Mutating a minibinder against a ketopantoate reductase family protein

A valine on a helix of the target sits at the heart of this binding site, with aromatic and leucine side chains from the starting binder gathered around it. The target is a ketopantoate reductase family protein from Actinomycetes, and the binder is a helical minibinder of 91 residues.

Target sequence: MGPNQRHCSSVQTSCIPHSALANVTQDMWEKWVFMAAGGAVTVLLGGPVGEVVAAADGLGTIEAIIAEACAVAEGAGHPLWAAAVDRIRMTITQPGSPFTTSMYRDFATGRSTEVEPILGALLDEARVHGVDTPLLASAAVRLRVHEAALEMVR

Starting binder: MSEIERLFGISPEEFRELIEILSGFDPDWSLSDPEQREAYRRFLEAKGYGEELRERALRFLDRFQELDRAMGPREFIDMLEDYEEWLKANQ

Co-folded model of the target and the binder:
């Protein structure tokens, strides 16, 4: 884990007043964006991050998915700090990385996924704020089709 | 009973007290920082808070992390926003 990314240095003009509630809220948005982007990348594009990065157009598609999720947070009034975006990018664009999310692993092993609290809720935010999220929506649709297939077997 | 009382097991007034203490901590703190609990403990000692209050403040921080793991992100954010409105109404 790198240094705390909220650090207000003497050269930055974006230092905001801090309260513990505002800090927790910002942490939750950053975590939500990470879970949604990483989950969407691995589920929609079908593999660990390193395999996606190695595929032609894979890296650019990952960047587009990150941009969608960040745009939702911004539209909701909670733009991620550049350092948080950089950490997310580093994690899910790293060549050769075996990184997957629990949502991908659940999907890949035939288990029920957390599609609605992670992607569904974020898509609801996107709709409220007029943010276009076709890639996130596509990932959510894939998982919802999976969930429906699981219910048919029960 | 408020969601805060249900989820944290403390009164809204105690929540206010503990959130104010936490708000005085490092402005760059984060729930995702693996060293923050120890840093917070040292901060509480340096401020001279008594042992009982320090224990409550650390459990309070721990509870945020537990809820973060147990709740969906939208639910967690809604809870925080609802409590912030309660604080404004009860200033």
């Amino acid at each position: 884990m790198g240094p705390n990314q909220r650090h207000c240095s003497s050269v930055q003009t974006s230092c905001i007043p801090h309260s513990a509630l505002a800090n927790v809220t910002q942490d939750m948005w950053e975590k939500w964006v990470f879970m949604a982007a990483g989950g969407a990348v691995t589920v929609l594009l079908g593999g660990p991050v390193g395999e996606v990065v190695a595929a032609a157009d894979g890296l650019g598609t990952i960047e587009a998915i990150i941009a969608e999720a960040c745009a939702v947070a911004e539209g909701a009034g909670h733009p991620l700090w550049a350092a948080a975006v950089d950490r997310i990018r580093m994690t899910i664009t790293q060549p050769g990385s075996p990184f997957t999310t629990s949502m991908y692993r659940d999907f890949a092993t035939g288990r029920s996924t957390e599609v609605e609290p992670i992607l569904g809720a974020l898509l609801d935010e996107a709709r409220v704020h007029g943010v276009d999220t076709p890639l996130l929506a596509s990932a959510a649709v894939r998982l919802r089709v999976h969930e429906a297939a699981l219910e048919m077997v029960r | 009973m408020s969601e805060i009382e249900r989820l944290f097991g403390i009164s809204p007034e105690e929540f206010r007290e503990l959130i104010e203490i936490l708000s005085g901590f490092d402005p760059d703190w984060s729930l995702s920082d693996p060293e923050q609990r120890e840093a917070y403990r040292r901060f509480l000692e340096a401020k001279g808070y008594g042992e009982e209050l320090r224990e409550r403040a650390l459990r309070f921080l721990d509870r945020f992390q537990e809820l973060d793991r147990a709740m969906g992100p939208r639910e967690f954010i809604d809870m925080l926003e609802d409590y912030e409105e309660w604080l404004k109404a009860n200033q």

All structures and binding effects here are computed, with a model scoring each interface, and none is measured.

In the starting model, binder helix 2 lies against target Ala20 and Leu21, and the loop after it hydrogen bonds to target Asp27. Binder helices 4 and 5 cover a hydrophobic stretch running from that valine, Val24, through target Met28, Trp29 and Trp32. Each design mutates the best sequence so far, called the parent sequence.

What does S23M do in binder helix 2? Prediction: binding is essentially unchanged. Binder Ser23 hydrogen bonds to the backbone of target Ala20, whereas methionine rests against the same alanine, and some packing elsewhere disappears. The new nonpolar contact may roughly offset these losses. The parent sequence keeps its serine.

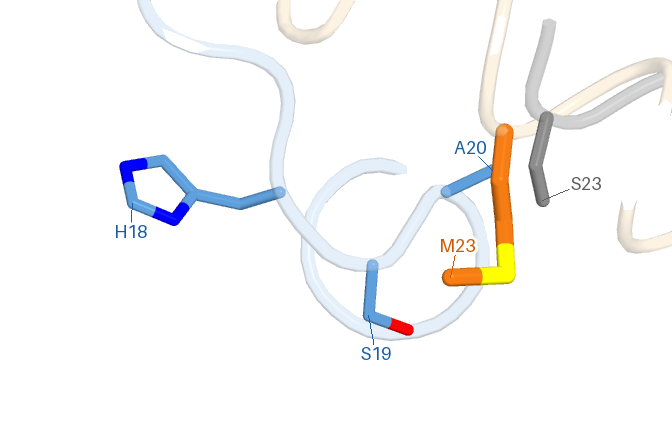
S23M beside target His18, Ser19 and Ala20, with the old side chain in gray, the new one in orange and the target's residues in blue. Here and below, any dashes link polar atoms that lie close in one sampled model; the text follows the consensus of the predictions, so the two can differ.

How does I77V+L80I fare in helix 5? Prediction: binding is reduced, and the pair is dropped. Binder Ile77 spans target Met28, Trp29 and Trp32, but the shorter valine reaches only Trp29. At binder position 80, isoleucine keeps leucine's contact with target Val24 and loses Thr25. Thinner coverage of the hydrophobic stretch is a likely cause, though the two mutations cannot be judged separately.

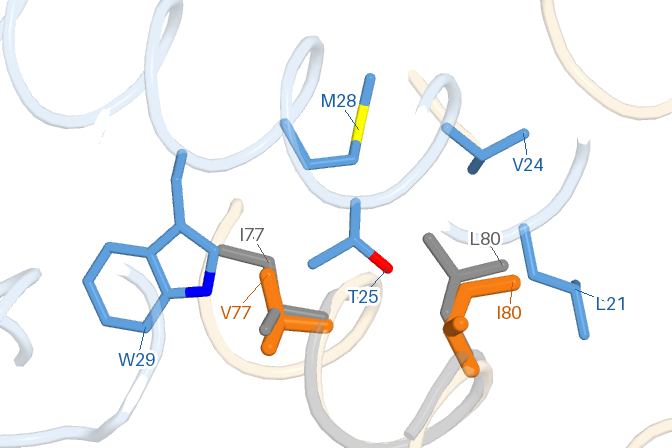
I77V+L80I with target Leu21, Val24, Thr25, Met28 and Trp29, the old binder overlaid on the new pose.

What about D26I, in the loop after helix 2? Prediction: a large gain, and this design becomes the parent sequence. Binder Asp26 has no lasting contact with the target, and isoleucine only grazes target Arg6, so direct contact hardly explains the result. The binder does shift, however. Its Glu20 now meets target Ala20, and the backbones of its Ser23 and Asp28 hydrogen bond to target Asn23 and Arg87, respectively, while its Leu22 and Trp29 give up some packing. Replacing the aspartate may let the loop settle differently.

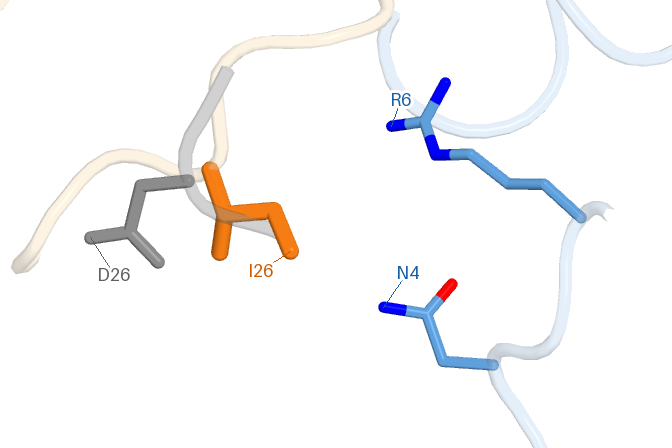
D26I with target Asn4 and Arg6, the old binder overlaid on the new pose.

What happens with F64V in helix 4? Prediction: binding is greatly reduced. The ring of binder Phe64 lies against target Val24 and Met28, while valine makes no consistent contact with the target. Both side chains are hydrophobic, so the difference is probably one of reach. Phenylalanine stays.

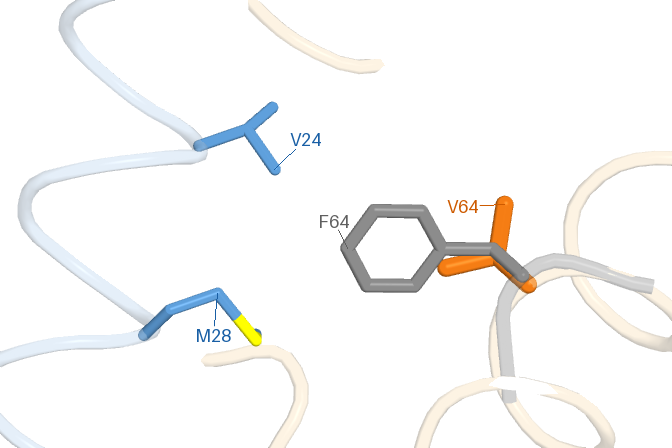
F64V with target Val24 and Met28.

How does I19M+L80M, spanning helices 2 and 5, compare? Prediction: a large loss, and neither mutation is kept. Binder Met19 retains isoleucine's contacts with target Leu21 and Val24 and adds Ala20. Binder Met80 keeps target Val24 and adds Leu21. Elsewhere, though, the hydrogen bonds to target Ala20 and Arg87 disappear. Longer, more flexible side chains may touch more residues while fitting less well, but either mutation could be responsible.

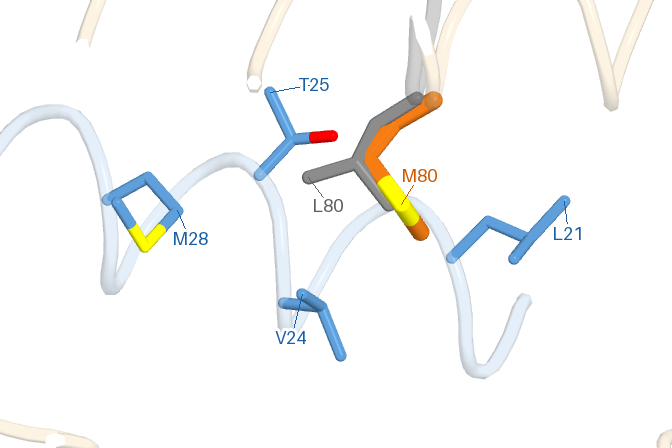
L80M with target Leu21, Val24, Thr25 and Met28.

What is the effect of E20Y in helix 2? Prediction: the design is inferior by the score, so glutamate remains. Both side chains sit against target Ala20, but with tyrosine the binder moves. Its Ile26 gains target Val24 and Asp27, its Leu31 trades target Val24 for Met28, and its Asp28 loses the backbone hydrogen bond to target Arg87. The bulky ring may push the binder into a less favorable position.

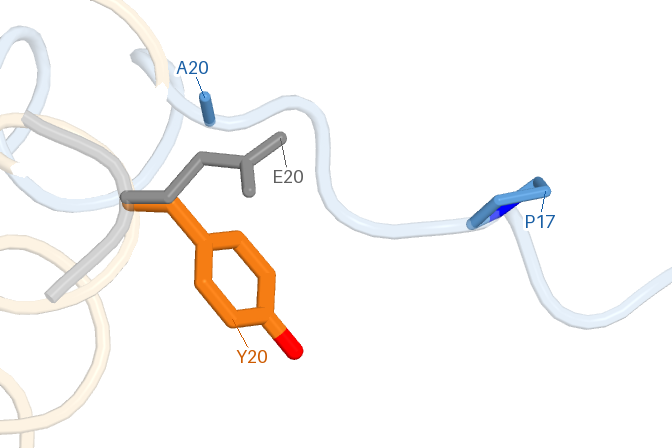
E20Y with target Pro17 and Ala20.

And G24L, also in helix 2? Prediction: the mutation is tolerated, with no clear change in binding. Neither glycine nor leucine at binder position 24 holds a contact with the target, so the added hydrophobic surface presumably has nothing to pair with. The parent sequence stands.

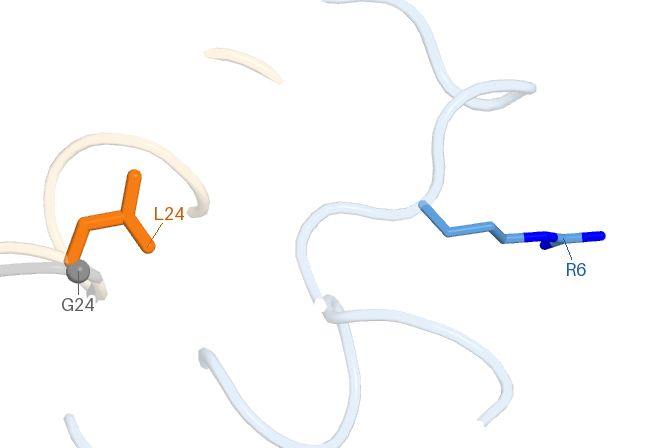
G24L with target Arg6.

What does L80Q do in helix 5? Prediction: it is severely damaging and is discarded. Binder Leu80 sits against target Val24 in the parent sequence. With glutamine, the model cannot place the binder reliably, so there are no new contacts to interpret. One plausible reading is that a polar amide is poorly suited to this nonpolar spot.

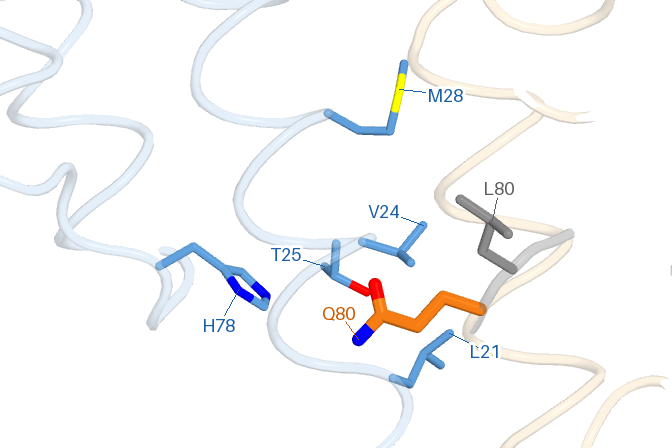
L80Q with target Leu21, Val24, Thr25, Met28 and His78.

How does Q91Y fare at the binder's C-terminus? Prediction: binding is about the same. Binder Gln91 only brushes target His18, and tyrosine finds no regular partner. This end of the chain seems to contribute little to the interface, and the mutation is not carried forward.

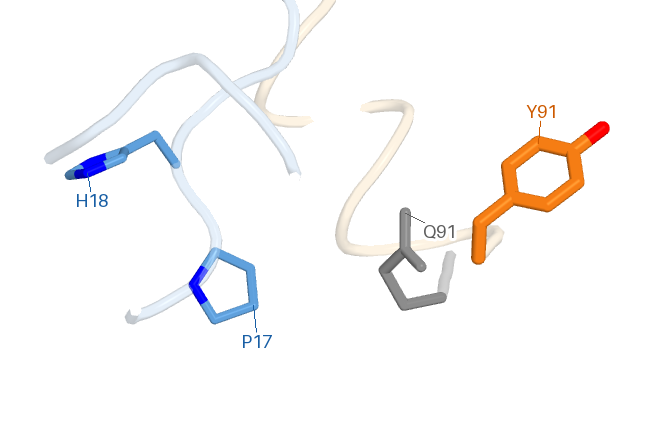
Q91Y with target Pro17 and His18.

What comes of S30K, in the loop after helix 2? Prediction: a loss, so the parent sequence is retained. Binder Ser30 hydrogen bonds to target Asp27, while lysine forms salt bridges with target Asp27 and Glu30. Meanwhile, binder Glu81 loses its hydrogen bond to target His78. The salt bridges may not repay that loss and the cost of immobilizing a flexible, well-hydrated side chain.

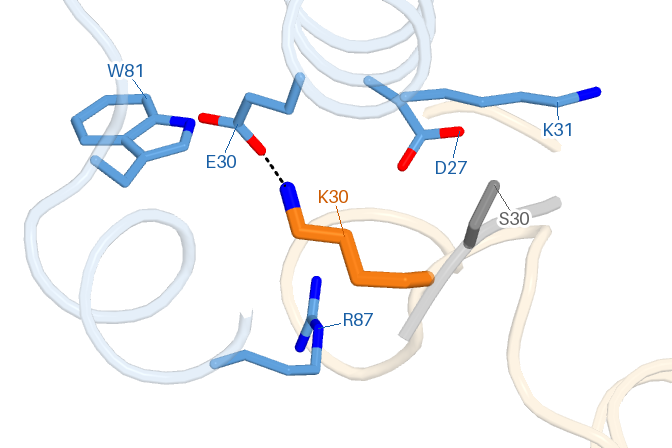
S30K with target Asp27, Glu30, Lys31, Trp81 and Arg87.

What about L80A+L87R, both in helix 5? Prediction: the design is far inferior by the score and is set aside. Binder Ala80 touches target Leu21 in place of Val24. Binder Arg87 just skims target Ser19, where the leucine it replaces has no stable contact. The binder's loop also loses hydrogen bonds to target Asp27 and Arg87, and packing against target Val24. Lost bulk at position 80 is a reasonable suspect, but this pair does not isolate it.

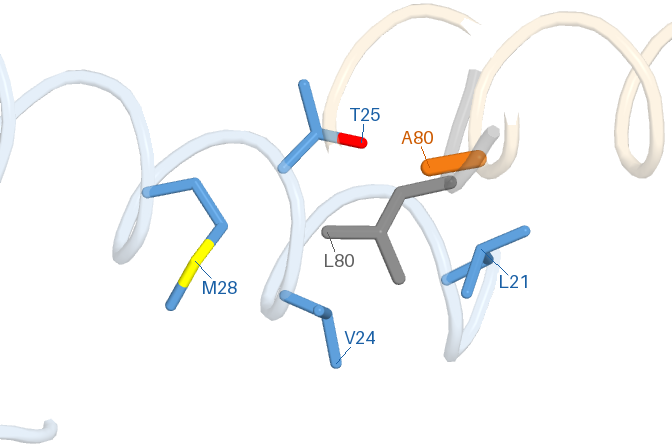
L80A with target Leu21, Val24, Thr25 and Met28.

What happens with S30L in the loop? Prediction: binding is improved, and S30L joins D26I in the parent sequence. Leucine gives up serine's hydrogen bond to target Asp27 and settles against target Thr91 and Phe99. The gain comes even though binder Ser23 loses its hydrogen bond to target Ala20 and binder Leu31 leaves target Val24. Taken with the lysine result, this suggests that position 30 earns more from covering nonpolar surface than from pairing with nearby acids.

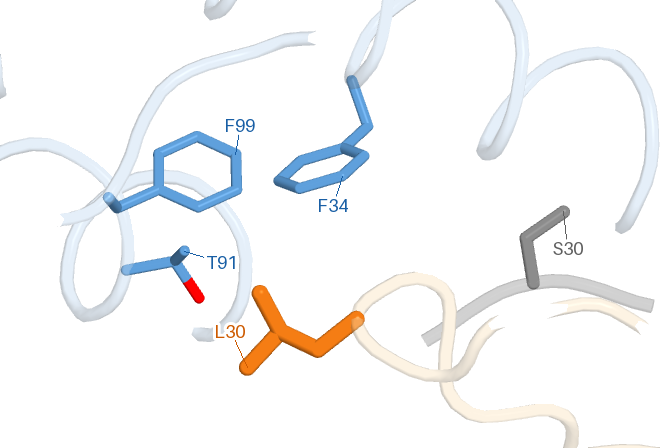
S30L with target Phe34, Thr91 and Phe99, the old binder overlaid on the new pose.

How does E81L in helix 5 compare? Prediction: it is damaging, and glutamate is kept. Binder Glu81 lies against target Thr25 and hydrogen bonds to target His78. Leucine cannot make that bond and scarcely reaches Thr25, so it appears to remove a useful polar interaction with little packing in return.

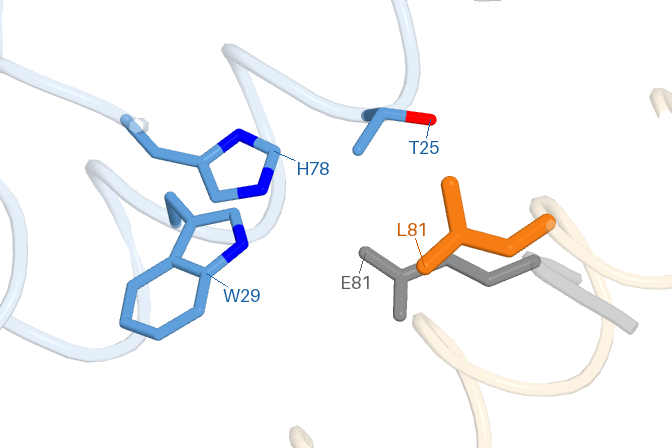
E81L with target Thr25, Trp29 and His78.

What is the effect of L80S in the same helix? Prediction: binding is sharply reduced, and leucine stays. In the current parent sequence, binder Leu80 rests on target Leu21. Serine instead contacts target Val24 and Thr25 and hydrogen bonds to the threonine, which apparently cannot replace leucine's hydrophobic bulk. The designs carrying isoleucine or methionine here also lose ground, so shape may matter too, although each includes a second mutation.

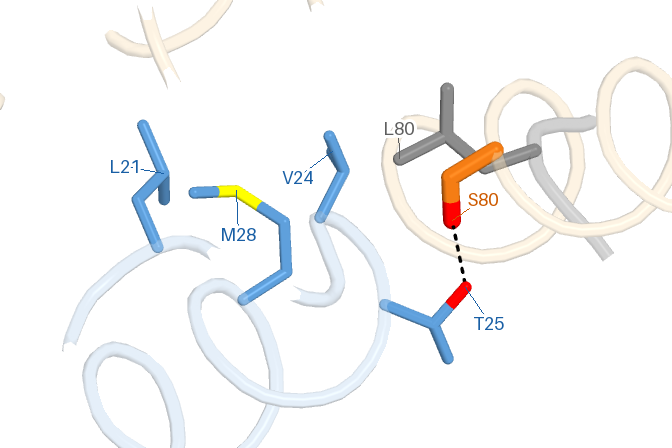
L80S with target Leu21, Val24, Thr25 and Met28.

What does D68E+Y83L do across helices 4 and 5? Prediction: the pair is advantageous, and both mutations enter the parent sequence. Binder Glu68 preserves aspartate's salt bridge to target Lys31 with a longer side chain. Binder Tyr83 lies against target Leu21, which the smaller leucine only grazes. Elsewhere, binder Phe15 now reaches that same Leu21, and the backbone of binder Pro27 hydrogen bonds to target Arg87. The benefit may come from these adjustments, and neither mutation can be credited alone.

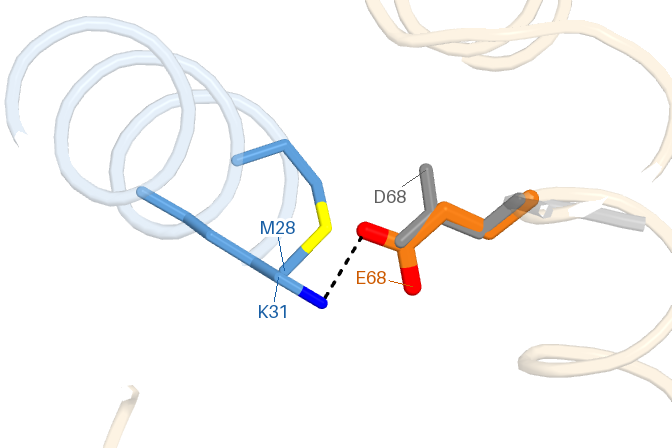
D68E with target Met28 and Lys31.

The best design overall is D26I+S30L+D68E+Y83L. Its predicted binding is greatly improved over the start, and its interface is modelled with confidence.

Final binder: MSEIERLFGISPEEFRELIEILSGFIPDWLLSDPEQREAYRRFLEAKGYGEELRERALRFLDRFQELERAMGPREFIDMLEDLEEWLKANQ

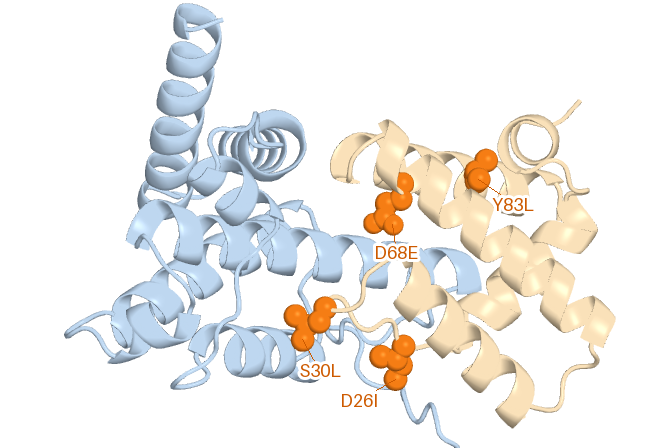
The whole final complex, with the target in pale blue, the binder in pale orange and the side chains that differ from the start as orange spheres.

Above all, the predictions favor well-fitted hydrophobic side chains along the target surface from Leu21 to Trp32. In the final model, binder Phe15, Ile19 and Leu80 gather around target Leu21, binder Phe64 and Phe76 between them cover target Val24 and Met28, and binder Pro73 and Ile77 meet target Trp32. The clearest preferences are for a large ring at binder position 64 and leucine at 80. In the binder's loop, isoleucine is favored over aspartate at 26, probably for an indirect reason. Leucine at 30 covers target Phe34, Thr91 and Phe99, while binder Trp29 nestles among target residues including Phe34, Arg87 and Ile88.

Around this core, the favored design keeps matched polar partners: an acid at binder position 68 for target Lys31, binder Arg74 for target Glu125, binder Glu81 for target His78, binder Glu84 for target Ser19, and the loop backbone for target Arg87. Of these, only Glu81 is tested by a single mutation.

The predictions argue against shrinking binder Phe64, making position 80 polar, or placing tyrosine at 20, lysine at 30 or leucine at 81. Extra bulk at binder positions 24 and 91 brings no predicted gain. A new salt bridge or hydrogen bond can accompany a predicted loss on this target, so each should be weighed against the packing and bonds it displaces.